Reading the interface between a minibinder and an OsmC family protein

The surface this binder covers is a stretch of beta strands, edged by loops and short pieces of helix, on an OsmC family protein from Pseudomonadota. It mixes aromatic rings and accessible backbone with charges of both signs. The binder has 80 residues and meets this surface mainly through its first two helices.

The target sequence: MDLVYTTTMLTQGGRSGQIQNEDGSFKLKLAVPKEMKGSGDGTNPEQLFAGAFAACFEHSIRHIAKTDKLPLRGCYVEAVLSMYVNFEGAYRMALTLTAFMAGPLDQSTADSLMERAKGICPYADATKTNMTLNLKAVLDTPEAA

The starting binder: RRAYAVRFLKAIARRLLRDGDRLSPKTDFAIVVYGTDIVRYLAEESRDSPRKQEIGRRAVEALAAGDWAEFYRLVMELVR

This is the structural model for those sequences.
């Protein structure tokens, strides 16, 4: 394995604190969601995890489509993260990734893109034994726009 | 390939002109993403035309600004 990228992130202040990179050029405020009786004036680890996963997966889809010269004309990824608690008080996560695609693709090609993206996504590999991951592909058409 | 992109982009521009201020946040996000992606695709195909490159840049800006009439006008110019 060859090292390709290293980054360092700093966090302080708990669920009402902040996250930043080392030089502070990137900062995010953290807050407890309003649904959990917080201010809602910030993000949270769950949103950051789901967003990072979605962004990485969306990039993987675009990369494969470009490499294989597939006619993908537009794409975005929706990540729905669900947090569960079991009777022992342990928290578990499940994630559904839906890729919405525009392009003259058939459904089997779109479904194959999702499985192939899973195969190269480091987040999917890192969580493959300990988190439920559901994949869906939706083809949008000009008529549905 | 180009025909599909043109048809989709025209549909987007017409939808925004008709309903752009009434879209749900998710629908708005989706349409802006597809509009941006497709404009950039068509502009890349027209890289030998500085005029069409500029039209493409302005179209993405109009879309981001929610100026649906300007977006429609620029889309029709871009695809001509």
């Amino acid at each position: 394995m060859d090292l390709v990228y290293t980054t360092t992130m700093l966090t302080q202040g708990g669920r009402s604190g902040q996250i930043q990179n080392e030089d502070g050029s990137f900062k995010l405020k953290l807050a407890v969601p309003k649904e959990m009786k917080g201010s809602g004036d910030g993000t949270n680890p769950e949103q950051l995890f789901a967003g990072a996963f979605a962004a990485c997966f969306e990039h993987s889809i675009r990369h494969i489509a470009k490499t294989d010269k597939l006619p993908l004309r537009g794409c975005y990824v929706e990540a729905v993260l669900s947090m569960y608690v079991n009777f022992e008080g342990a928290y578990r996560m499940a994630l559904t990734l839906t890729a919405f695609m525009a392009g003259p693709l058939d459904q089997s090609t779109a479904d194959s893109l999702m499985e192939r993206a899973k195969g190269i996504c480091p987040y999917a590999d890192a969580t493959k034994t300990n988190m439920t991951l559901n994949l869906k592909a939706v083809l949008d058409t000009p008529e549905a726009a | 390939r180009r025909a599909y992109a043109v048809r989709f982009l025209k549909a987007i521009a017409r939808r925004l002109l008709r309903d752009g201020d009434r879209l749900s946040p998710k629908t708005d996000f989706a349409i802006v993403v597809y509009g941006t992606d497709i404009v950039r695709y068509l502009a890349e195909e027209s890289r030998d035309s500085p005029r069409k490159q500029e039209i493409g840049r302005r179209a993405v800006e109009a879309l981001a600004a929610g100026d649906w009439a300007e977006f429609y006008r620029l889309v029709m110019e871009l695809v001509r």

All structures here are computer models, and every effect on binding is predicted by scoring them, not measured. Each trial makes one or more substitutions in the current lead, the best design so far, and is compared with it.

What happens when the starting binder takes I12Q/F29L? The variant is far inferior by the score. Binder Ile12, in helix 1, has no steady target contact, while Phe29, in helix 2, rests against target Tyr76. The variant cannot be placed reliably on the target, and the effect of the polar glutamine cannot be separated from that of the lost ring.

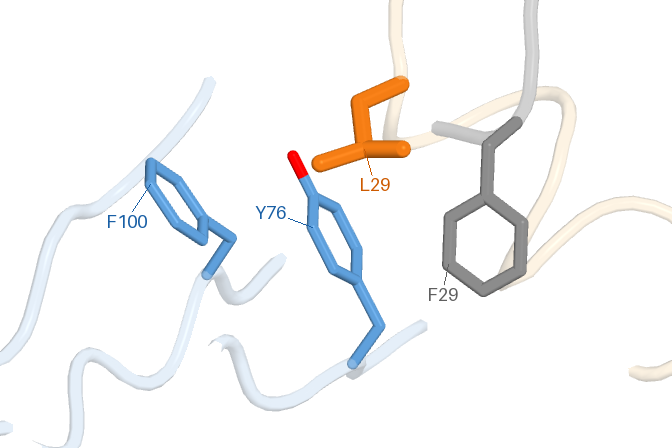
F29L near target Tyr76 and Phe100, overlaid on the earlier pose, with the old side chain gray, the new one orange and target residues blue. The close-ups each come from a single predicted structure, whose polar contacts are dashed; the text follows the consensus of the predictions, so the two can differ.

How does F8L, in helix 1, compare? By the score, it is far inferior. Binder Phe8 lies against target Ala102, Asp140, Thr141 and Pro142, and with leucine no dependable binding arrangement emerges. Since leucine is also hydrophobic, the size and flatness of the ring probably matter.

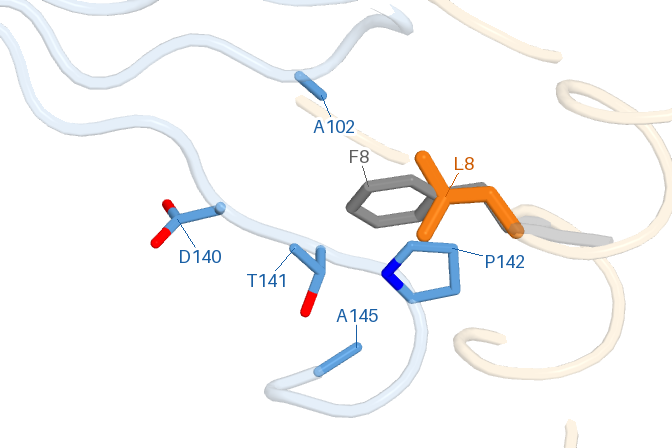
F8L overlaid on the earlier pose, beside target Ala102, Asp140, Thr141 and Pro142.

What does Y4Q do in the same helix? It gives a much inferior score. Binder Tyr4 touches target Arg73, Gly103, Pro104 and Pro142 and hydrogen bonds to the Gly103 backbone. The variant's position is uncertain. Glutamine can form hydrogen bonds, but presumably cannot replace a ring lying against prolines.

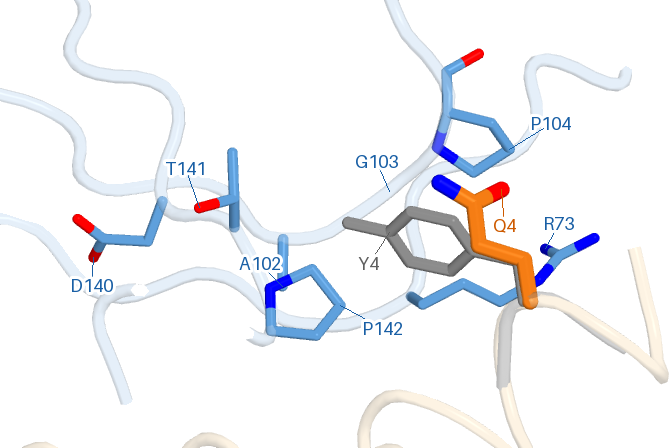
Y4Q overlaid on the earlier pose, with target Arg73, Gly103, Pro104 and Pro142.

Where does F8A rank? It is far inferior to the current lead by the score. Alanine leaves only a methyl group where binder Phe8 spans the patch from target Ala102 to Pro142. The modelled complex is unreliable, plausibly because so much packing surface is gone.

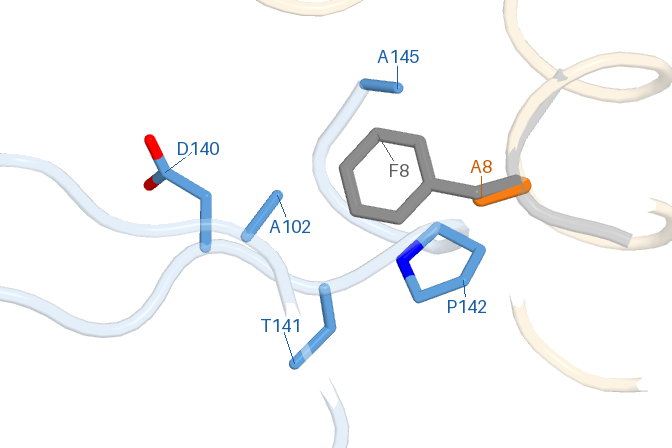
F8A overlaid on the earlier pose, facing target Ala102, Asp140, Thr141 and Pro142.

And what of the pair F8A/Y34F? Its score is inferior. Besides the Phe8 ring, this removes the hydroxyl of binder Tyr34, a helix 2 residue that hydrogen bonds to target Asp140 and the backbone of Phe100 and Met101. The drop is smaller than with F8A alone, but without a trustworthy placement the contacts cannot say why.

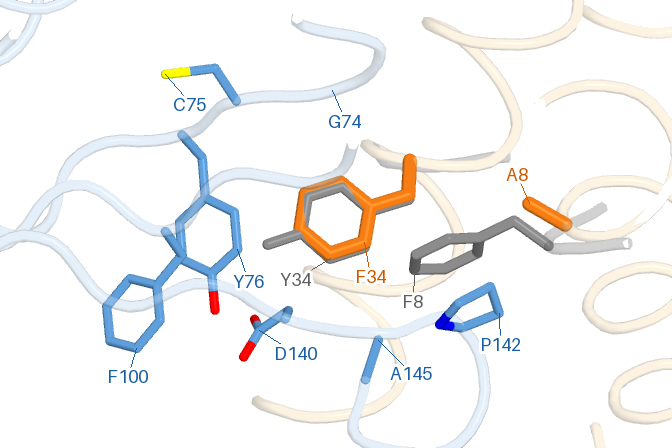
F8A/Y34F with target Gly74, Tyr76, Phe100, Asp140 and Pro142.

How does the design respond to R15Y? The result is far inferior by the score. Binder Arg15 reaches from helix 1 to Ala145, at the end of the target chain, whereas the tyrosine variant has no clear placement. A flexible, positive side chain may suit that chain end better than a rigid, neutral ring.

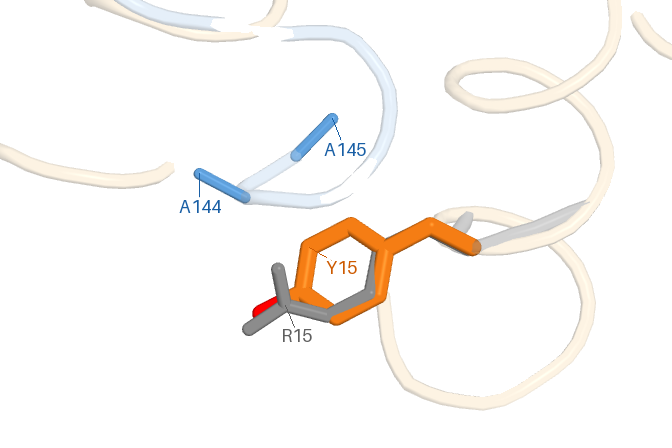
R15Y overlaid on the earlier pose, next to target Ala144 and Ala145.

What follows from K26Y, in helix 2? The score marks it as far inferior. Binder Lys26 forms a salt bridge with target Glu78 and leans on Phe100. Tyrosine has no positive charge to offer the glutamate, which may be why no convincing complex is predicted.

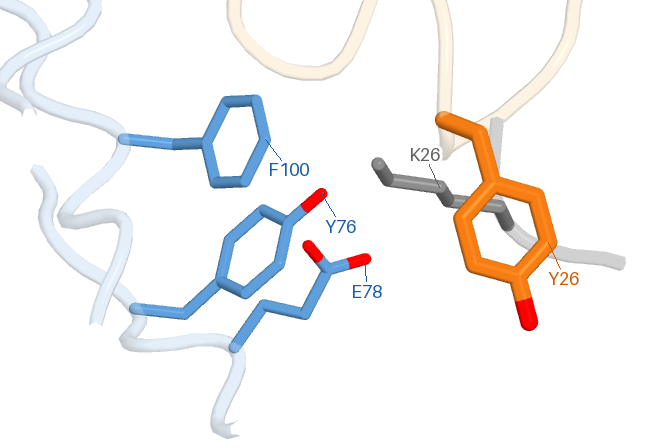
K26Y with target Tyr76, Glu78 and Phe100.

What is the effect of I12M? This variant is greatly inferior by the score. Binder Ile12 has no lasting target contact, yet methionine leaves the binder's placement in doubt. The contacts do not explain this, though isoleucine may support the binder's own fold.

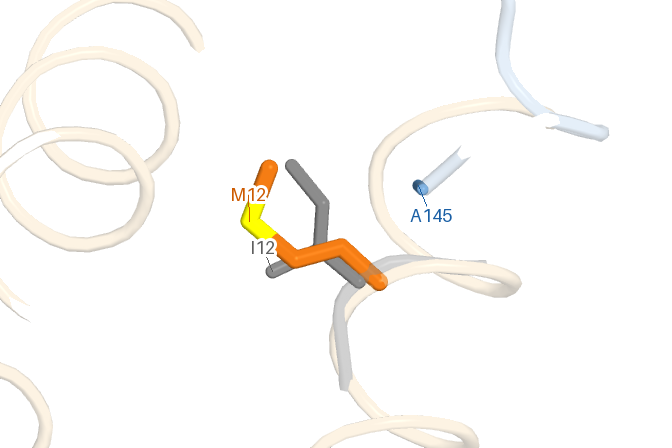
I12M overlaid on the earlier pose, with target Ala145.

How does I12L fare? It too scores as far inferior, and its complex is uncertain. Leucine has the same atoms as isoleucine, branched differently. With no steady target contact to lose, the inference is that binder position 12 is sensitive to shape, perhaps in packing the helices together.

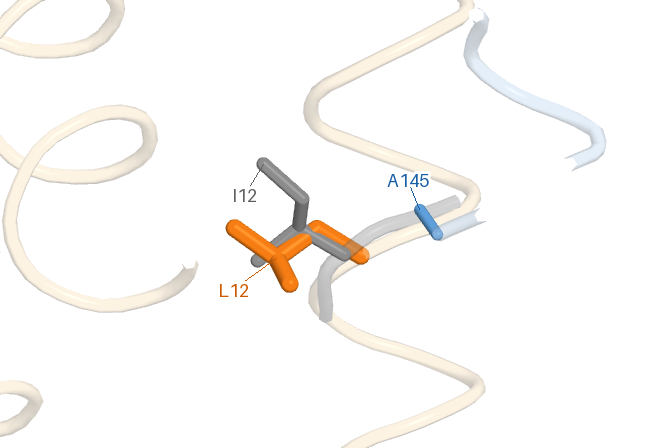
I12L overlaid on the earlier pose, with target Ala145.

What does R1D do at the binder's opening loop? It is superior by the score and becomes the current lead. Binder Arg1 holds a positive charge close to target Arg73, whereas Asp1 forms a salt bridge with it. Turning repulsion into attraction probably explains the gain, even though binder Tyr4 loses its own contact with Arg73.

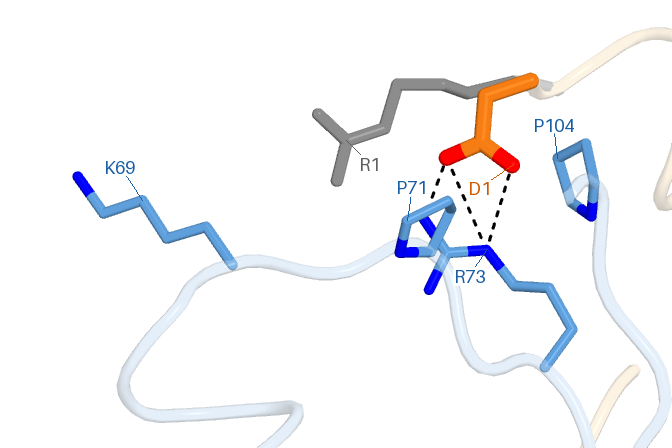
R1D among target Lys69, Pro71, Arg73 and Pro104.

With Asp1 in place, how does V33A compare? The score is superior, so this substitution is carried forward too. In helix 2, binder Val33 and its replacement Ala33 both sit against target Tyr76, so the contacts give no clear reason. Alanine favors helices more than valine does, and it may also fit more easily beside the ring.

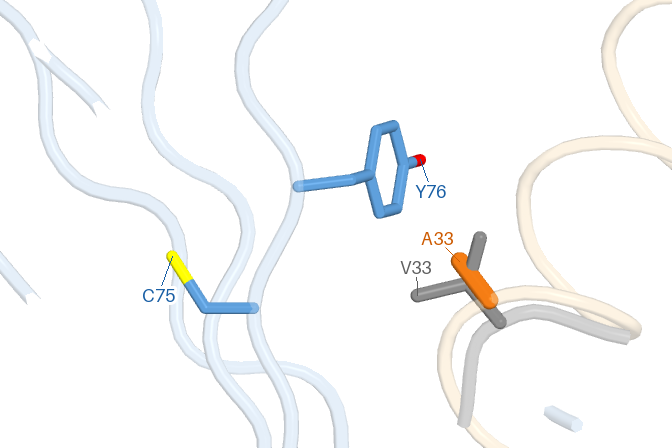
V33A beside target Cys75 and Tyr76.

What happens if this lead takes D1R? It becomes far inferior by the score. The salt bridge disappears, and binder Arg1 only grazes target Arg73. Binder Tyr4 regains its contact with Arg73, but Arg7 leaves target Pro142, and Tyr34 loses both packing and a backbone hydrogen bond at target Met101. The charge reversal seems to unsettle more than its own neighborhood.

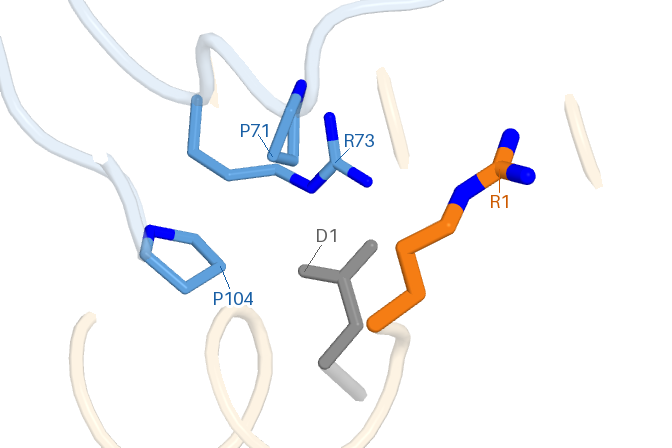
D1R with target Pro71, Arg73 and Pro104.

How does K26R/D28L, in helix 2, turn out? The pair is superior by the score and joins Asp1 and Ala33 in the current lead. Binder Arg26 keeps the salt bridge to target Glu78 and adds a hydrogen bond to Tyr76, as its broad guanidinium group allows. Binder position 28 has no steady target contact before or after, though leucine could stabilize the helix. Neither substitution is tested alone, so neither can take the credit.

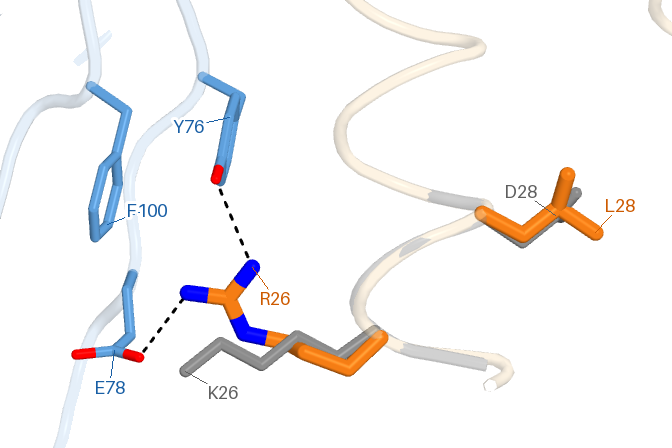
K26R/D28L with target Tyr76, Glu78 and Phe100.

What comes of F8A/I38V, one substitution in each contacting helix? An inferior score follows. Binder Ala8 only brushes target Pro142, and Val38 scarcely reaches target Arg73, against which Ile38 rests. Nearby contacts shift: binder Ala11 and Ile12 now meet target Glu143 and Pro142, respectively, while binder Tyr34 loses its hydrogen bond to the Met101 backbone. The new contacts apparently do not make up for the shortened side chains.

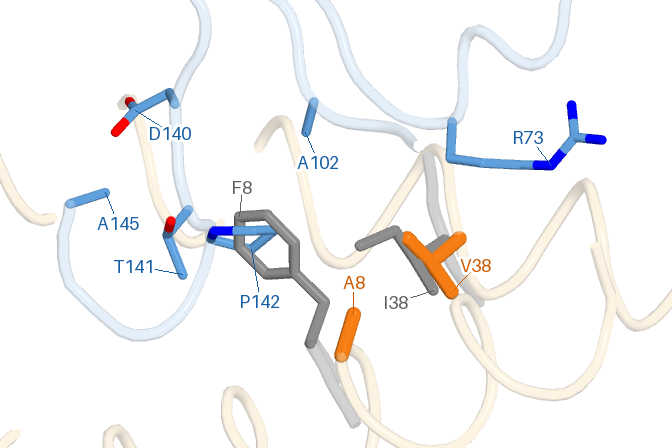
F8A/I38V with target Arg73, Ala102, Asp140 and Pro142.

Where does F8M stand? By the score, it is inferior. Binder Met8 still touches target Ala102 and Pro142 but gives up Asp140 and Thr141. Binder Arg15 also loses the hydrogen bond it makes to the target's Ala145 backbone in the current lead. A slender, flexible chain seems to cover this patch less fully than a ring.

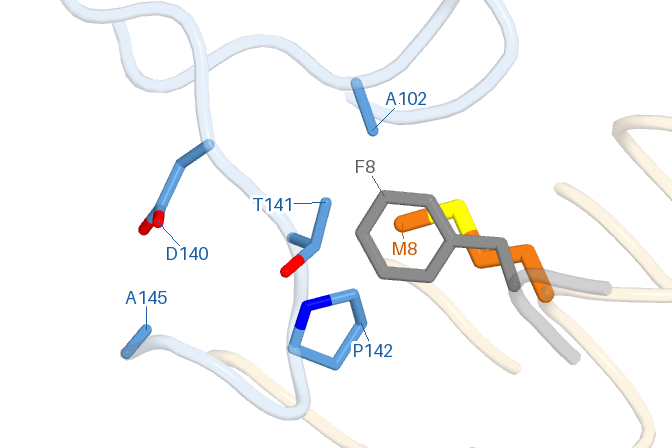
F8M facing target Ala102, Asp140, Thr141 and Pro142.

What does D37H change in helix 2? It leaves the design far inferior by the score. Binder Asp37 forms a salt bridge with target Arg62 and a hydrogen bond to the Cys75 backbone. His37 instead hydrogen bonds to Arg62 and the Leu72 backbone and touches Arg73, while binder Tyr34 loses its bond to target Met101. A mostly neutral ring is probably a poor exchange for a negative charge near these arginines.

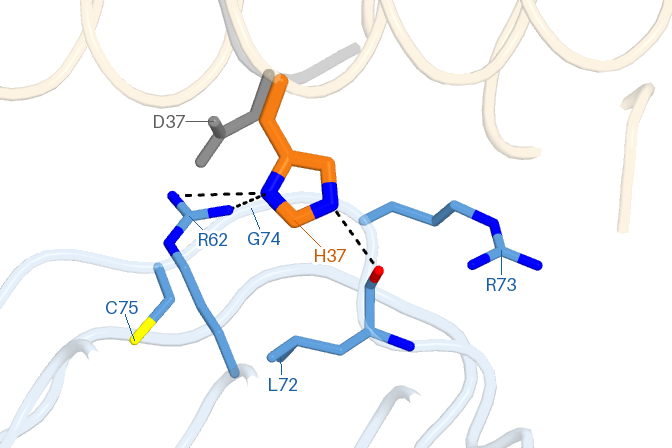
D37H among target Arg62, Leu72, Arg73, Gly74 and Cys75.

How does D1R fare now that the lead carries Arg26 and Leu28? It is inferior by the score, though by less than before. Binder Arg1 again trades the salt bridge for a glancing contact with target Arg73, and Arg15 loses its bond to the target's Ala145 backbone. The predicted preference for aspartate holds in each background tried.

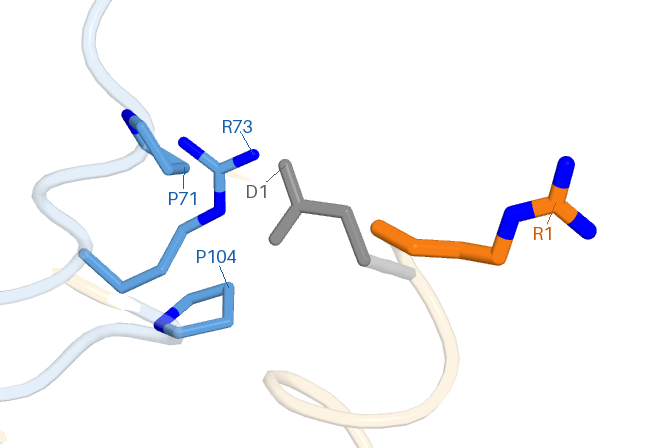
D1R beside target Pro71, Arg73 and Pro104.

What is the result of F8W/Y34F? The score is about level, and the current lead stays. Binder Trp8 covers the same target residues as Phe8. Phe34 keeps the packing of Tyr34 and adds target Cys75, but loses the hydrogen bonds to Asp140 and the Phe100 and Met101 backbone. The rings may matter more than those bonds, or one substitution may offset the other.

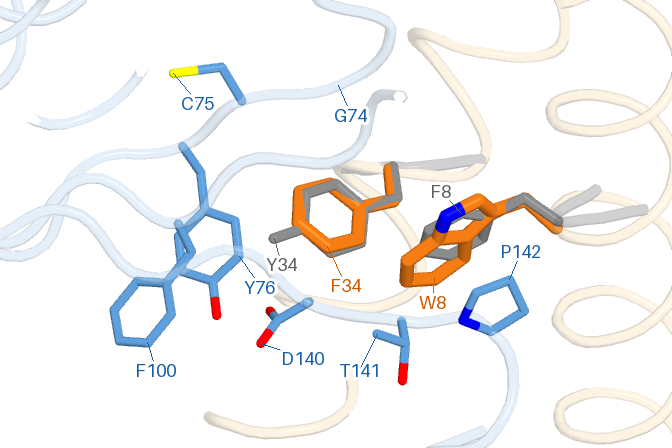
F8W/Y34F with target Cys75, Tyr76, Phe100, Asp140 and Pro142.

How does Y4N compare? It proves inferior by the score and is not kept. Binder Tyr4 bonds to the target's Gly103 backbone and lies against Pro104 and Pro142, whereas Asn4 holds no consistent contact. Asparagine is probably too short, and a new contact between binder Asp1 and target Pro104 does not appear to compensate.

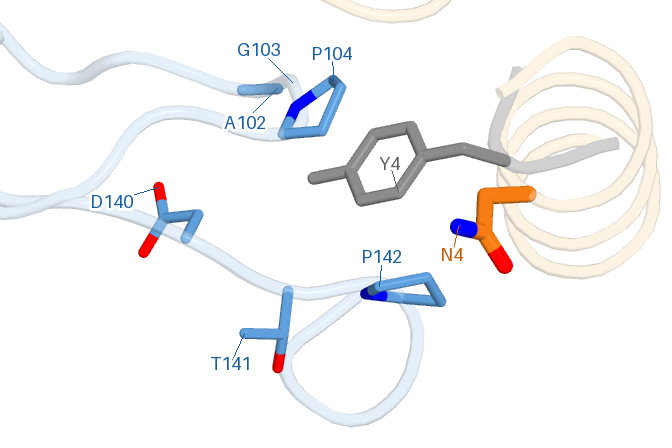
Y4N near target Gly103, Pro104 and Pro142.

The best design of the series carries R1D/K26R/D28L/V33A. It is far superior to the starting binder by the score, and its interface is predicted with confidence.

Its sequence: DRAYAVRFLKAIARRLLRDGDRLSPRTLFAIVAYGTDIVRYLAEESRDSPRKQEIGRRAVEALAAGDWAEFYRLVMELVR

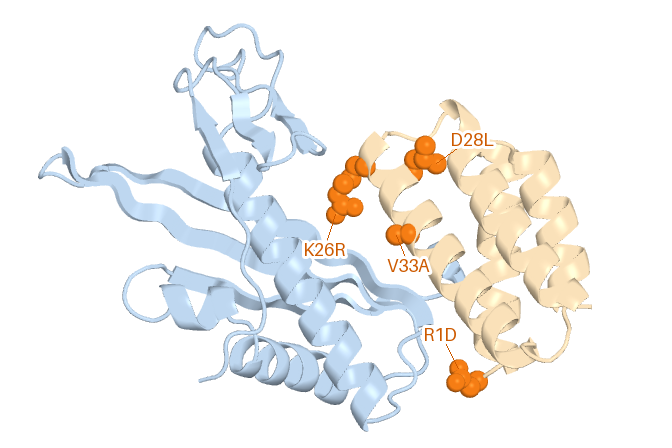
The whole final complex, with the target pale blue, the binder pale orange and the side chains that differ from the start as orange spheres.

The predictions favor a binder whose charges complement this surface: aspartate at position 1 for target Arg73, aspartate at 37 for target Arg62, and a positive residue at 26 for target Glu78. The best design uses arginine there, together with leucine at 28.

They also favor aromatic rings on the patch formed by the target's prolines and neighboring strands. Binder position 4 prefers tyrosine against target Gly103, Pro104 and Pro142, position 8 prefers phenylalanine across Ala102 and Asp140 to Pro142, and Tyr34 spans the strands from Gly74 and Tyr76 to Asp140. Tryptophan at 8 and phenylalanine at 34 are tolerated as a pair. Beside target Tyr76, alanine is favored over valine at binder position 33.

The changes to avoid, by these predictions, are a positive charge at binder position 1, loss of the charge at 26 or 37, and nonaromatic replacements at 4 or 8. Binder Arg15 and Ile12 are also best retained: the replacements tried score far lower, even though one sits at the rim and the other makes no steady contact with the target in the best design.